# Side-chain swaps in an antibody against Naegleria acyl carrier protein

The starting design is an antibody Fv modelled against acyl carrier protein from Naegleria. None of these antibodies has been made or assayed, so every structure and binding effect is computed.

Target: MLNRLARASRGIHHQISTPLIINQTRFYSNSPSYPKNVIEQKVIEILTKHDNIKTTPTGTSHLVKDLGLDSLDSAEIIHEVENEFVLEINDDVAFQLQSVPQIVEFVYKETHHH

Starting design: VH: QVQLKQSDAELVKPGASVKISCKASGYTFTRYDIHWVKQKPEQGLDWIGYISPQYGRTKYNEKFKDKVTLTADKSSSTASMHLNSLTSEDSAVYFCKRRGPEGDYWGQGTTLTVSS VL: DILMTQSHKFMSTSVGDRVSITCKASQDIYKDLAWYQQKPGRSPKVLIYSASNRGTGVPDRFTGSGSGTDFTLTISNVQSEDLTDYFCQQLFRQPYTFGVGTKLELK

In silico complex, binder last:
Amino acid sequence: MLNRLARASRGIHHQISTPLIINQTRFYSNSPSYPKNVIEQKVIEILTKHDNIKTTPTGTSHLVKDLGLDSLDSAEIIHEVENEFVLEINDDVAFQLQSVPQIVEFVYKETHHH
Amino acid sequence: QVQLKQSDAELVKPGASVKISCKASGYTFTRYDIHWVKQKPEQGLDWIGYISPQYGRTKYNEKFKDKVTLTADKSSSTASMHLNSLTSEDSAVYFCKRRGPEGDYWGQGTTLTVSS
Amino acid sequence: DILMTQSHKFMSTSVGDRVSITCKASQDIYKDLAWYQQKPGRSPKVLIYSASNRGTGVPDRFTGSGSGTDFTLTISNVQSEDLTDYFCQQLFRQPYTFGVGTKLELK
Repeated sequence: MLNRLARASRGIHHQISTPLIINQTRFYSNSPSYPKNVIEQKVIEILTKHDNIKTTPTGTSHLVKDLGLDSLDSAEIIHEVENEFVLEINDDVAFQLQSVPQIVEFVYKETHHH
Repeated sequence: QVQLKQSDAELVKPGASVKISCKASGYTFTRYDIHWVKQKPEQGLDWIGYISPQYGRTKYNEKFKDKVTLTADKSSSTASMHLNSLTSEDSAVYFCKRRGPEGDYWGQGTTLTVSS
Repeated sequence: DILMTQSHKFMSTSVGDRVSITCKASQDIYKDLAWYQQKPGRSPKVLIYSASNRGTGVPDRFTGSGSGTDFTLTISNVQSEDLTDYFCQQLFRQPYTFGVGTKLELK
């Protein structure tokens, strides 16, 4: 958690590299499996209830570009996603999750493997 | 191993306030939200709310919003629930719980008795 | 708020029997339902996550089924230690409401 804030701050200045290998965390039996539209609705609800939201979130919103969130806000959002969907998201992956579609796709993938 | 150890039973008078604590061990305290649940005999379980220890963020069931304040102290890995203006309706067993990918863990419960 | 209804507060059974405890949600909660067992004087223990996924260390005789609004916890080959209280909880939308519980008793 603490490393996530430091990484989020440095990530604004981080040099874009070639494809990142996303290390998948261990699947746990108590993570719920929702269809993508339900995941999307829950992510939008998390965003809508966040204090520093500047515009209404949609299924295509970018956390920084569209919603005006800073690095602390983004880290808080990803933490809320971890708890809502009962997942552990390592800091490298959390840094890459910058939009509603990216979050939805990640959560869907993590909760639908055996 | 994950443990949530709650403070001892309390006997208090109506109108007073009380703080029930939940000390976490065996995991990174700031990684998971702490939820609180109320159980009255023969009335079942009520979800009270949660706190995110990393950010101090709280969510409350509207039923408890004016009764309960949740806090967390990162340095002691302790989540606390403060109940104000106690009445006999607040007499119950209160649980803290943590939900995570590897399972749910519950505190042992704290019995609160509000007696005139 | 989503109302969770367990229609039977008490159910009678015998050791060795198969019993089904039901829980109904007032709206679609998909599969976001947990079942808990609680013995007297103890904290609840999760039996089932996500309607059908057995928790760690939970015996195979406990199975969960259902989705949407209608859910069932089935206990096959009931043991004497199973004669206790069972609660459902929806985890779909806050406030995360519980059923009132079903007490499983010896016939």

Numbering runs sequentially along each chain rather than following an antibody scheme.

The heavy chain rests on a largely acidic stretch of the target, from Glu76 to Glu88, and its CDR-H3 also reaches target Tyr28 and Asn30. The light chain covers the target loop around Tyr34 and the helix bearing Val38, Lys42 and Glu45.

Each trial alters the parent sequence, meaning the best design so far.

## Trial 1

What follows from heavy-chain Tyr55Arg in CDR-H2 and Arg99Thr in CDR-H3?

Prediction: Computed binding goes down sharply. Arg55 still lies against target Leu72 and Glu76 but gives up His79. The short Thr99 loses arginine's hydrogen bond to the target Asn30 backbone and its contact with Val86. The antibody shifts, with further losses at target His79 and Asn83, and either swap could be responsible.

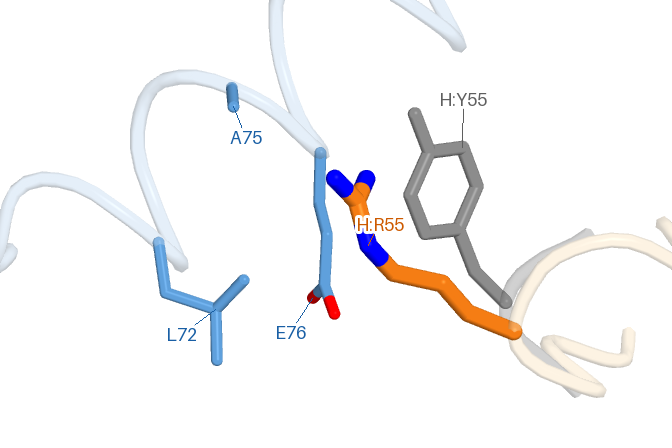
Heavy-chain Tyr55Arg near target Leu72, Ala75 and Glu76, with the old binder overlaid on the new pose (old side chain gray, new orange, target blue). Here and below, any dashes link polar atoms that lie close in one sampled model; the discussion ignores those that don't recur across predictions.

## Trial 2

How do heavy-chain Ser52Tyr in CDR-H2 and Arg99Tyr fare?

Prediction: The pair is expected to hurt badly. In the parent, Ser52 hydrogen-bonds to target His79, while Arg99 reaches Asn30 and Val86. The variant has no reliable placement, so crowding by either ring is only a guess.

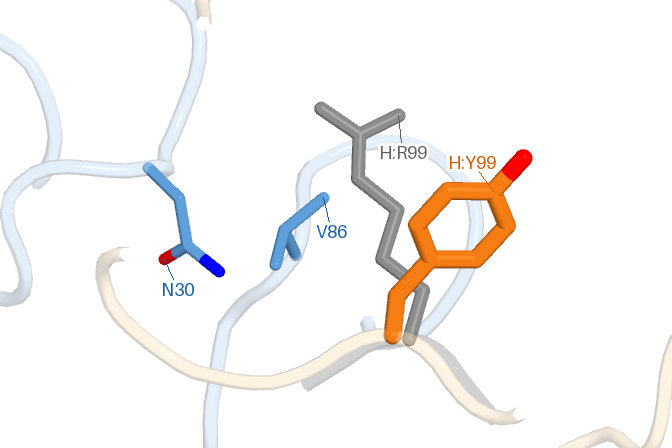
Heavy-chain Arg99Tyr overlaid on the parent's pose, with target Asn30 and Val86.

## Trial 3

What about heavy-chain Glu102Tyr in CDR-H3 with light-chain Asp32Glu in CDR-L1?

Prediction: These swaps are predicted to be neutral, and the parent stays. Tyr102 removes a negative charge near target Glu88 and touches Ser29. The longer Glu32 lies against target Pro32 and Tyr34 but no longer hydrogen-bonds to Tyr34. Heavy-chain bonds to target Asn30, His79 and Glu80 also disappear, perhaps cancelling any gain.

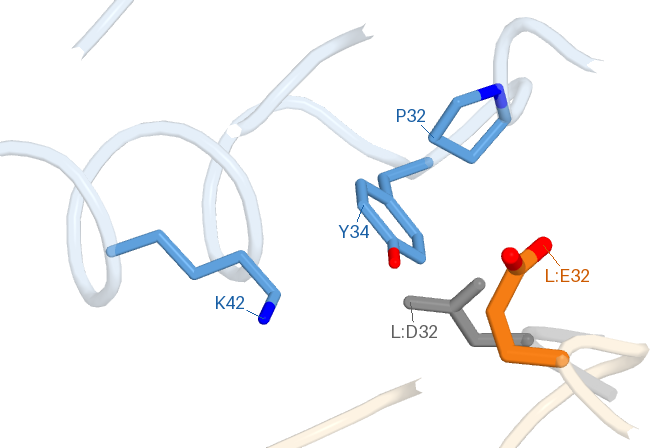
Light-chain Asp32Glu with target Pro32, Tyr34 and Lys42.

## Trial 4

What happens with heavy-chain Asp33Arg in CDR-H1 and light-chain Tyr30His in CDR-L1?

Prediction: Predicted affinity is higher, and both swaps enter the parent sequence. Arg33 trades aspartate's hydrogen bond to target His79 for salt bridges with Glu80 and Glu84, while still holding Asn83. Heavy-chain Arg57 and Lys59 release target Glu80. His30 covers target Pro35 and Val38, as tyrosine did. A positive charge plausibly suits the acidic helix, although neither swap is isolated.

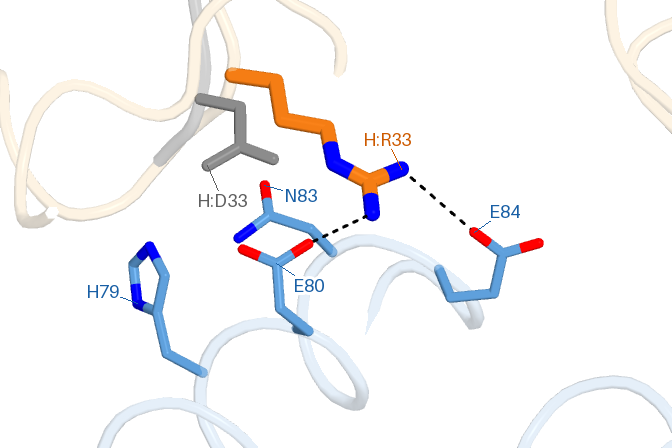
Heavy-chain Asp33Arg with target His79, Glu80, Asn83 and Glu84.

## Trial 5

What does heavy-chain Gly100Val do in CDR-H3?

Prediction: It is predicted to be deleterious. Glycine only grazes target Asn30 and Val86, whereas Val100 makes a backbone hydrogen bond to Asn30. However, heavy-chain Glu102 moves back near target Glu88. That repulsion, or the loss of glycine's backbone freedom, may outweigh the bond.

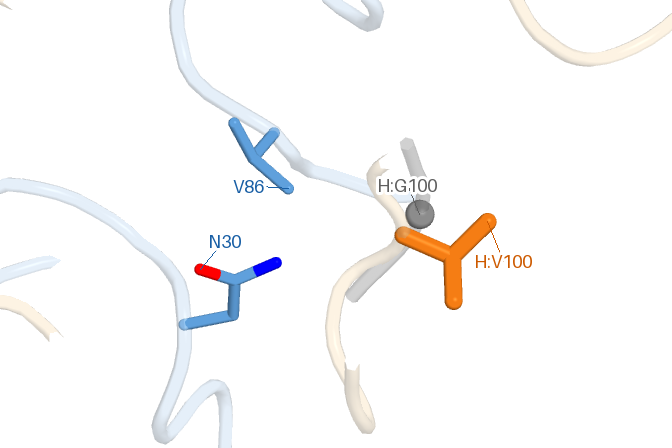
Heavy-chain Gly100Val with target Asn30 and Val86.

## Trial 6

How do heavy-chain Arg33Phe and Tyr55Phe compare with the parent?

Prediction: Computed binding is essentially unchanged, so neither is adopted. Phe33 forfeits the salt bridges but rests against target His79, Glu80 and Asn83. Phe55 retains target Glu76 and His79 and adds Leu72 and Ala75. Broader packing may compensate for the lost charge pairing.

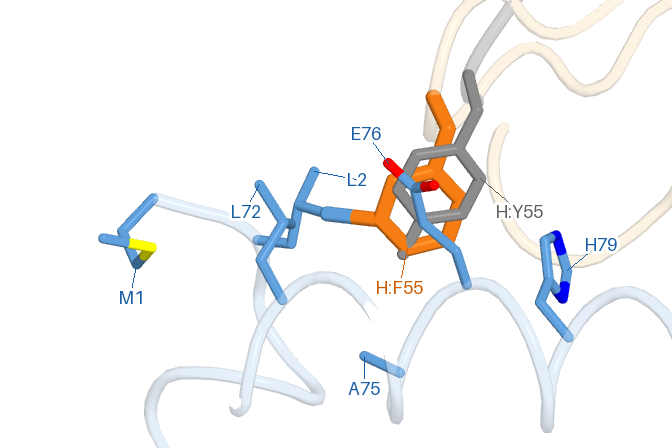
Heavy-chain Tyr55Phe with target Leu72, Ala75, Glu76 and His79.

## Trial 7

What is the effect of light-chain Lys31Asn in CDR-L1?

Prediction: This swap is predicted to be beneficial and joins the parent sequence. Lysine makes no lasting contact, while asparagine hydrogen-bonds to the backbone of target Ser33. A short amide appears well matched to this loop's exposed backbone, and with no accompanying swap, the gain belongs to it.

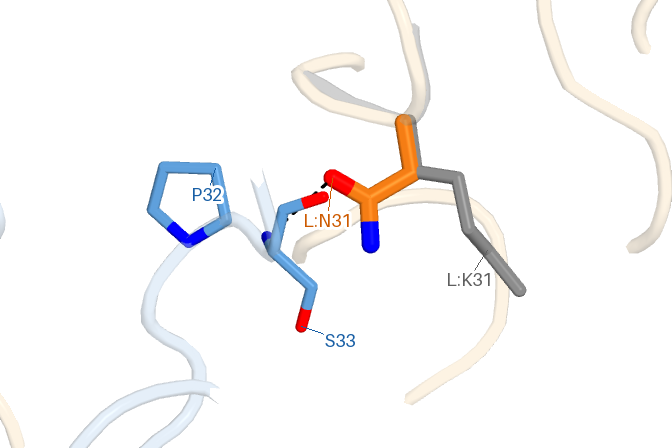
Light-chain Lys31Asn with target Pro32 and Ser33.

## Trial 8

What comes of heavy-chain Tyr32His in CDR-H1 with light-chain Asp32Ala?

Prediction: The variant is far inferior by the score. Tyr32 hydrogen-bonds to target Glu88, but His32 bonds to Tyr28 instead. Asp32 holds target Pro32 and Tyr34, while Ala32, unable to form a side-chain hydrogen bond, ends up against Asn30 and Val86. The antibody sits differently, suggesting that at least one original side chain helps orient it.

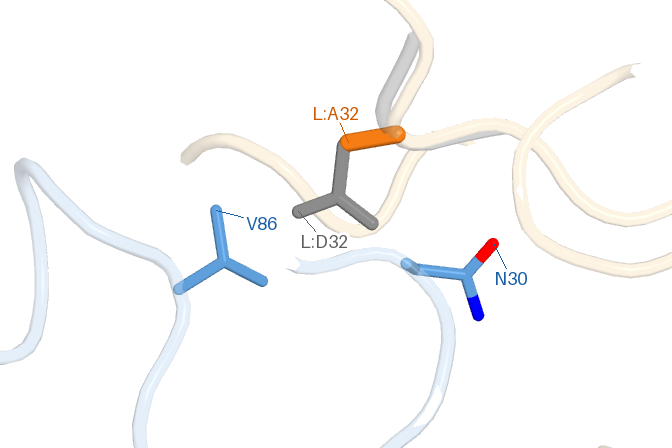
Light-chain Asp32Ala with target Asn30 and Val86, the old binder overlaid on the new pose.

## Trial 9

How does CDR-L3 respond to light-chain Leu91Phe and Phe92Tyr?

Prediction: Predicted affinity is much lower. In the parent, Leu91 just brushes target Tyr34, while Phe92 nestles against Tyr34, Val38 and Lys42. The variant finds no dependable binding position. Extra bulk or a buried hydroxyl might disturb this patch, but the cause is unresolved.

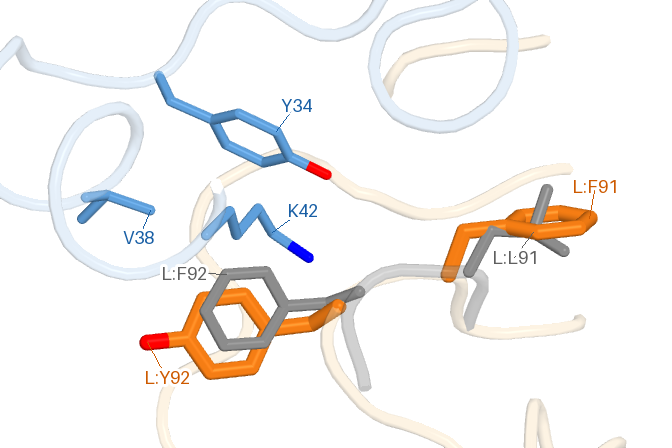
Light-chain Leu91Phe and Phe92Tyr overlaid on the parent's pose, with target Tyr34, Val38 and Lys42.

## Trial 10

What results from heavy-chain Pro101Ile in CDR-H3 and light-chain Ser50Asp in CDR-L2?

Prediction: Together they are predicted to be strongly deleterious. The parent's Pro101 lies against target Val86, Leu87 and Glu88, and Ser50 hydrogen-bonds to the backbone of target Asn30 and Ser31. Aspartate would be a poor partner for backbone carbonyls, but the variant's placement is too uncertain to confirm that explanation.

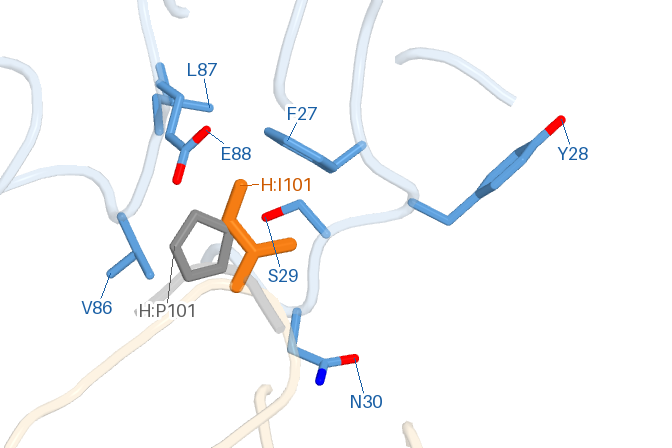
Heavy-chain Pro101Ile overlaid on the parent's pose, with target Tyr28, Val86, Leu87 and Glu88.

## Trial 11

What about heavy-chain Tyr50Lys in CDR-H2 with Pro101His?

Prediction: Computed binding drops steeply, and no trustworthy complex emerges. The parent's Tyr50 only skims target Glu80. Histidine may be too polar for proline's place beside target Val86 and Leu87, though the lysine could equally be at fault.

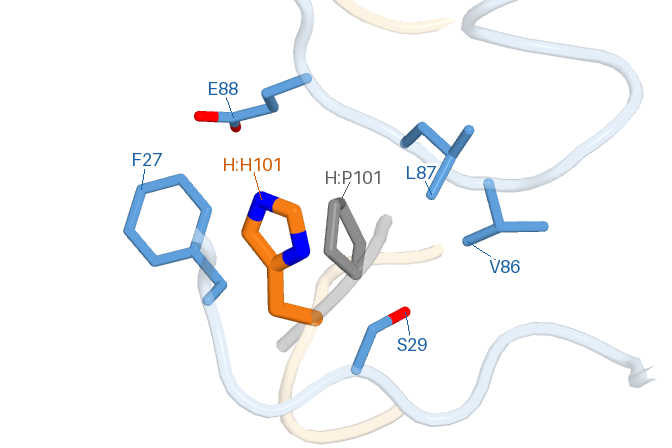
Heavy-chain Pro101His overlaid on the parent's pose, with target Val86, Leu87 and Glu88.

## Trial 12

How do heavy-chain Ser52Asp and light-chain His30Tyr fare?

Prediction: This variant is superior by the score and becomes the parent sequence. Asp52 keeps serine's hydrogen bond to target His79, despite bringing a negative charge near Glu80. The restored Tyr30 touches target Tyr34, Pro35 and Val38, just as histidine does. A stronger hydrogen bond or fuller ring packing could contribute, but the contacts do not settle it.

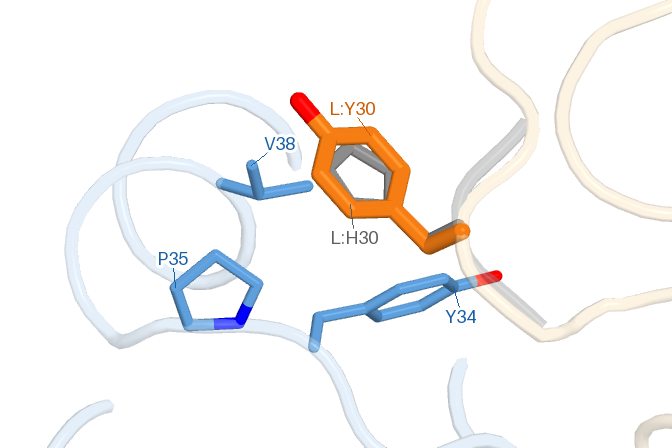
Light-chain His30Tyr with target Tyr34, Pro35 and Val38.

## Trial 13

What follows from heavy-chain Asp52His and light-chain Leu91Pro?

Prediction: The combination is expected to hurt. His52 removes the repulsion with target Glu80 but switches its hydrogen bond from His79 to Asn83. Pro91 loses leucine's slight touch on target Tyr34, and light-chain Tyr30 also leaves that ring. The cost could arise on either side of the interface.

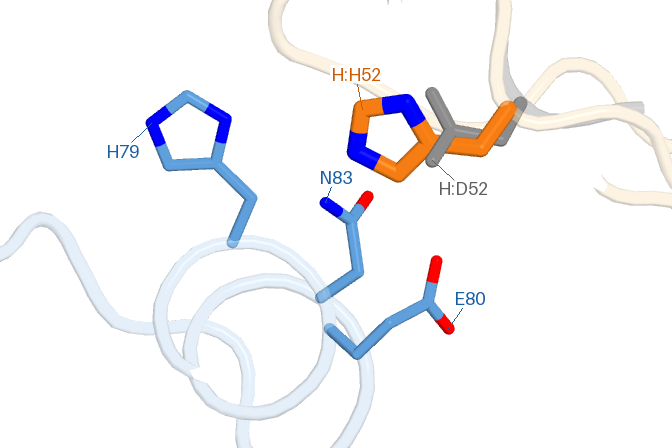
Heavy-chain Asp52His with target His79, Glu80 and Asn83.

## Trial 14

What does light-chain Arg93His do in CDR-L3?

Prediction: The swap is predicted to be neutral and is not kept. Arginine's salt bridge with target Glu45 disappears, and histidine makes no persistent contact. The bridge apparently contributes little, as is common when water competes for the charges.

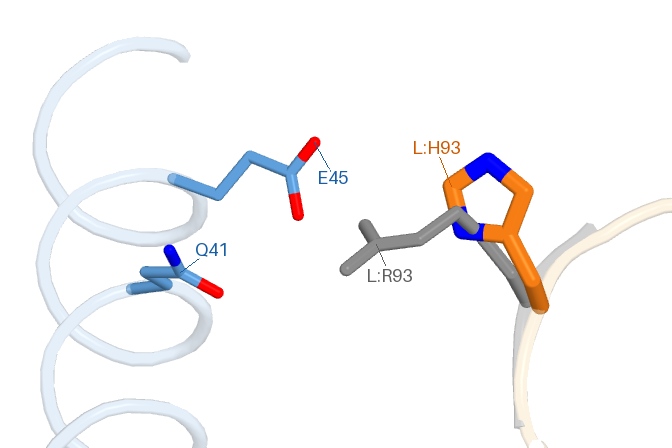
Light-chain Arg93His with target Gln41 and Glu45.

## Trial 15

What is the effect of heavy-chain Tyr55Phe alone?

Prediction: Predicted affinity hardly moves, so tyrosine stays. Phe55 maintains contact with target Glu76 and His79 and picks up Leu5. The ring seems sufficient here without its hydroxyl.

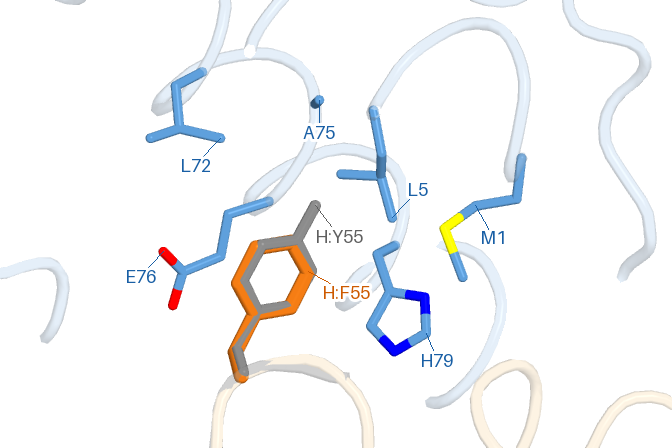
Heavy-chain Tyr55Phe with target Leu5, Glu76 and His79.

## Trial 16

How do heavy-chain Arg99Lys and Pro101Leu compare with the parent?

Prediction: They are about level by the score, and the parent stands. Lys99 loses the hydrogen bond to target Asn30 and only grazes it and Val86. Heavy-chain backbone bonds to target Asn83 also go. Leu101 reproduces proline's contacts with target Tyr28, Val86 and Leu87, suggesting that another nonpolar side chain can serve.

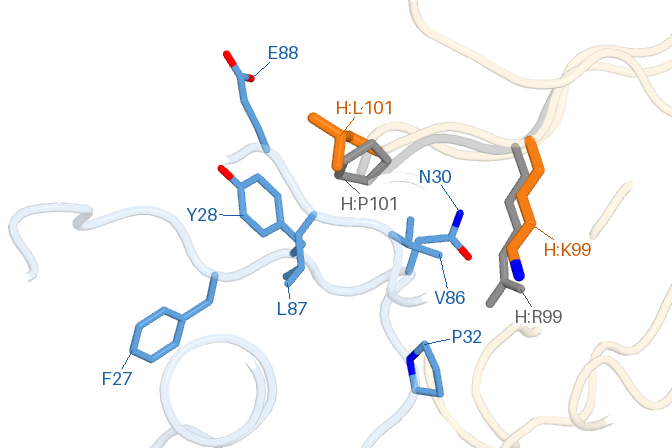
Heavy-chain Arg99Lys and Pro101Leu with target Tyr28, Asn30, Val86 and Leu87.

## Trial 17

What comes of heavy-chain Arg31Tyr in CDR-H1?

Prediction: Computed binding holds roughly steady, and arginine remains. Tyr31 gives up the salt bridge with target Glu82 and the hydrogen bond to the Leu87 backbone. It keeps its own backbone bond to target Asn83 and leans on Arg7, which may offset those losses.

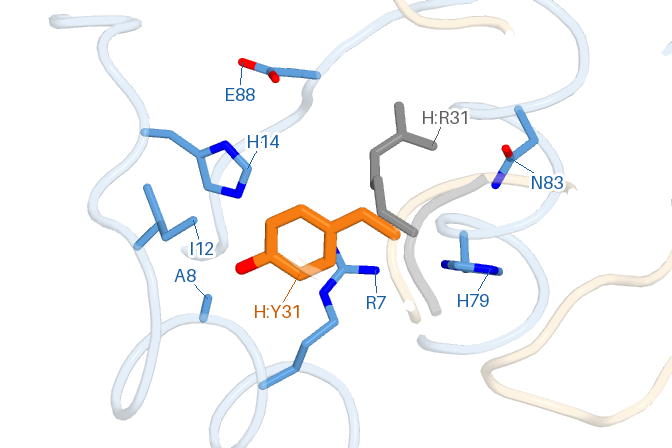
Heavy-chain Arg31Tyr with target Arg7, His79, Asn83 and Glu88.

## Trial 18

What happens with heavy-chain Pro101Val and light-chain Ser50Asn?

Prediction: The pair is predicted to be neutral, leaving the parent in place. Val101 retains target Val86 and Leu87, exchanging Tyr28 for Glu88. Asn50 extends serine's bonding from the target Ser31 backbone to Ser29 and Asn30, without a net gain. Since valine and leucine are tolerated at heavy-chain 101, suspicion in trial 10 falls more on the aspartate, though that remains an inference.

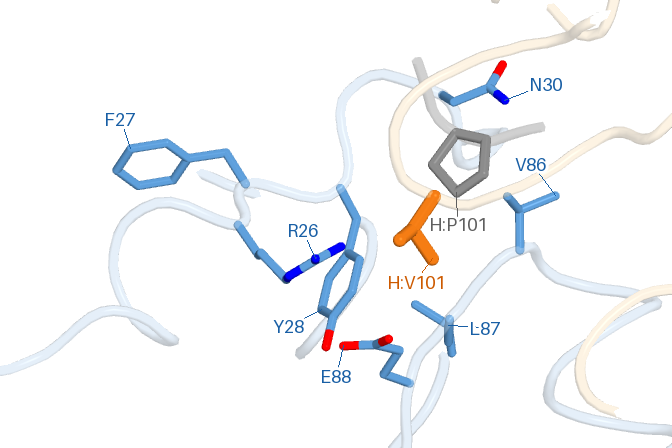
Heavy-chain Pro101Val with target Tyr28, Val86, Leu87 and Glu88.

## The resulting design

The best design comes from trial 12 and is far superior to the start by the score, with a confidently modelled interface. It carries heavy-chain Asp33Arg and Ser52Asp and light-chain Lys31Asn, with light-chain 30 back at tyrosine.

Final design: VH: QVQLKQSDAELVKPGASVKISCKASGYTFTRYRIHWVKQKPEQGLDWIGYIDPQYGRTKYNEKFKDKVTLTADKSSSTASMHLNSLTSEDSAVYFCKRRGPEGDYWGQGTTLTVSS VL: DILMTQSHKFMSTSVGDRVSITCKASQDIYNDLAWYQQKPGRSPKVLIYSASNRGTGVPDRFTGSGSGTDFTLTISNVQSEDLTDYFCQQLFRQPYTFGVGTKLELK

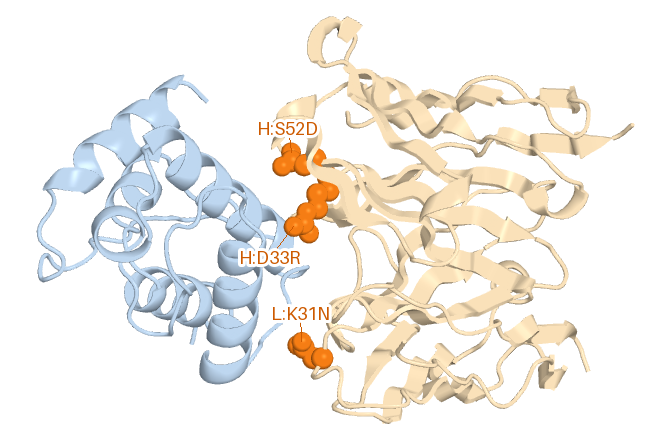
The whole final complex, target pale blue and binder pale orange, with side chains that differ from the start as orange spheres.

## What this target wants

Along the target's acidic helix, the predictions favor heavy-chain Arg33 facing Glu80 and Glu84, although phenylalanine holds level in a paired swap. Around target His79, they favor a small hydrogen-bonding residue at heavy-chain 52 and an aromatic ring at 55. In CDR-H3, they favor a long basic side chain at 99, glycine at 100, and proline, leucine or valine at 101 against target Val86 and Leu87.

On the light chain, they favor Asn31 and an uncharged polar residue at 50 for the target's loop backbone, with an acidic residue at 32 beside target Tyr34. Rings at light-chain 30 and 92 cover the patch around target Val38. The salt bridges from heavy-chain 31 and light-chain 93 appear replaceable.

The predictions argue directly against valine at heavy-chain 100. Less certainly, because the swaps come in pairs, they disfavor large rings at heavy-chain 52, threonine or tyrosine at 99, and histidine at 101. The same caution applies to alanine at light-chain 32, aspartate at 50, and added bulk or proline in the 91–92 stretch.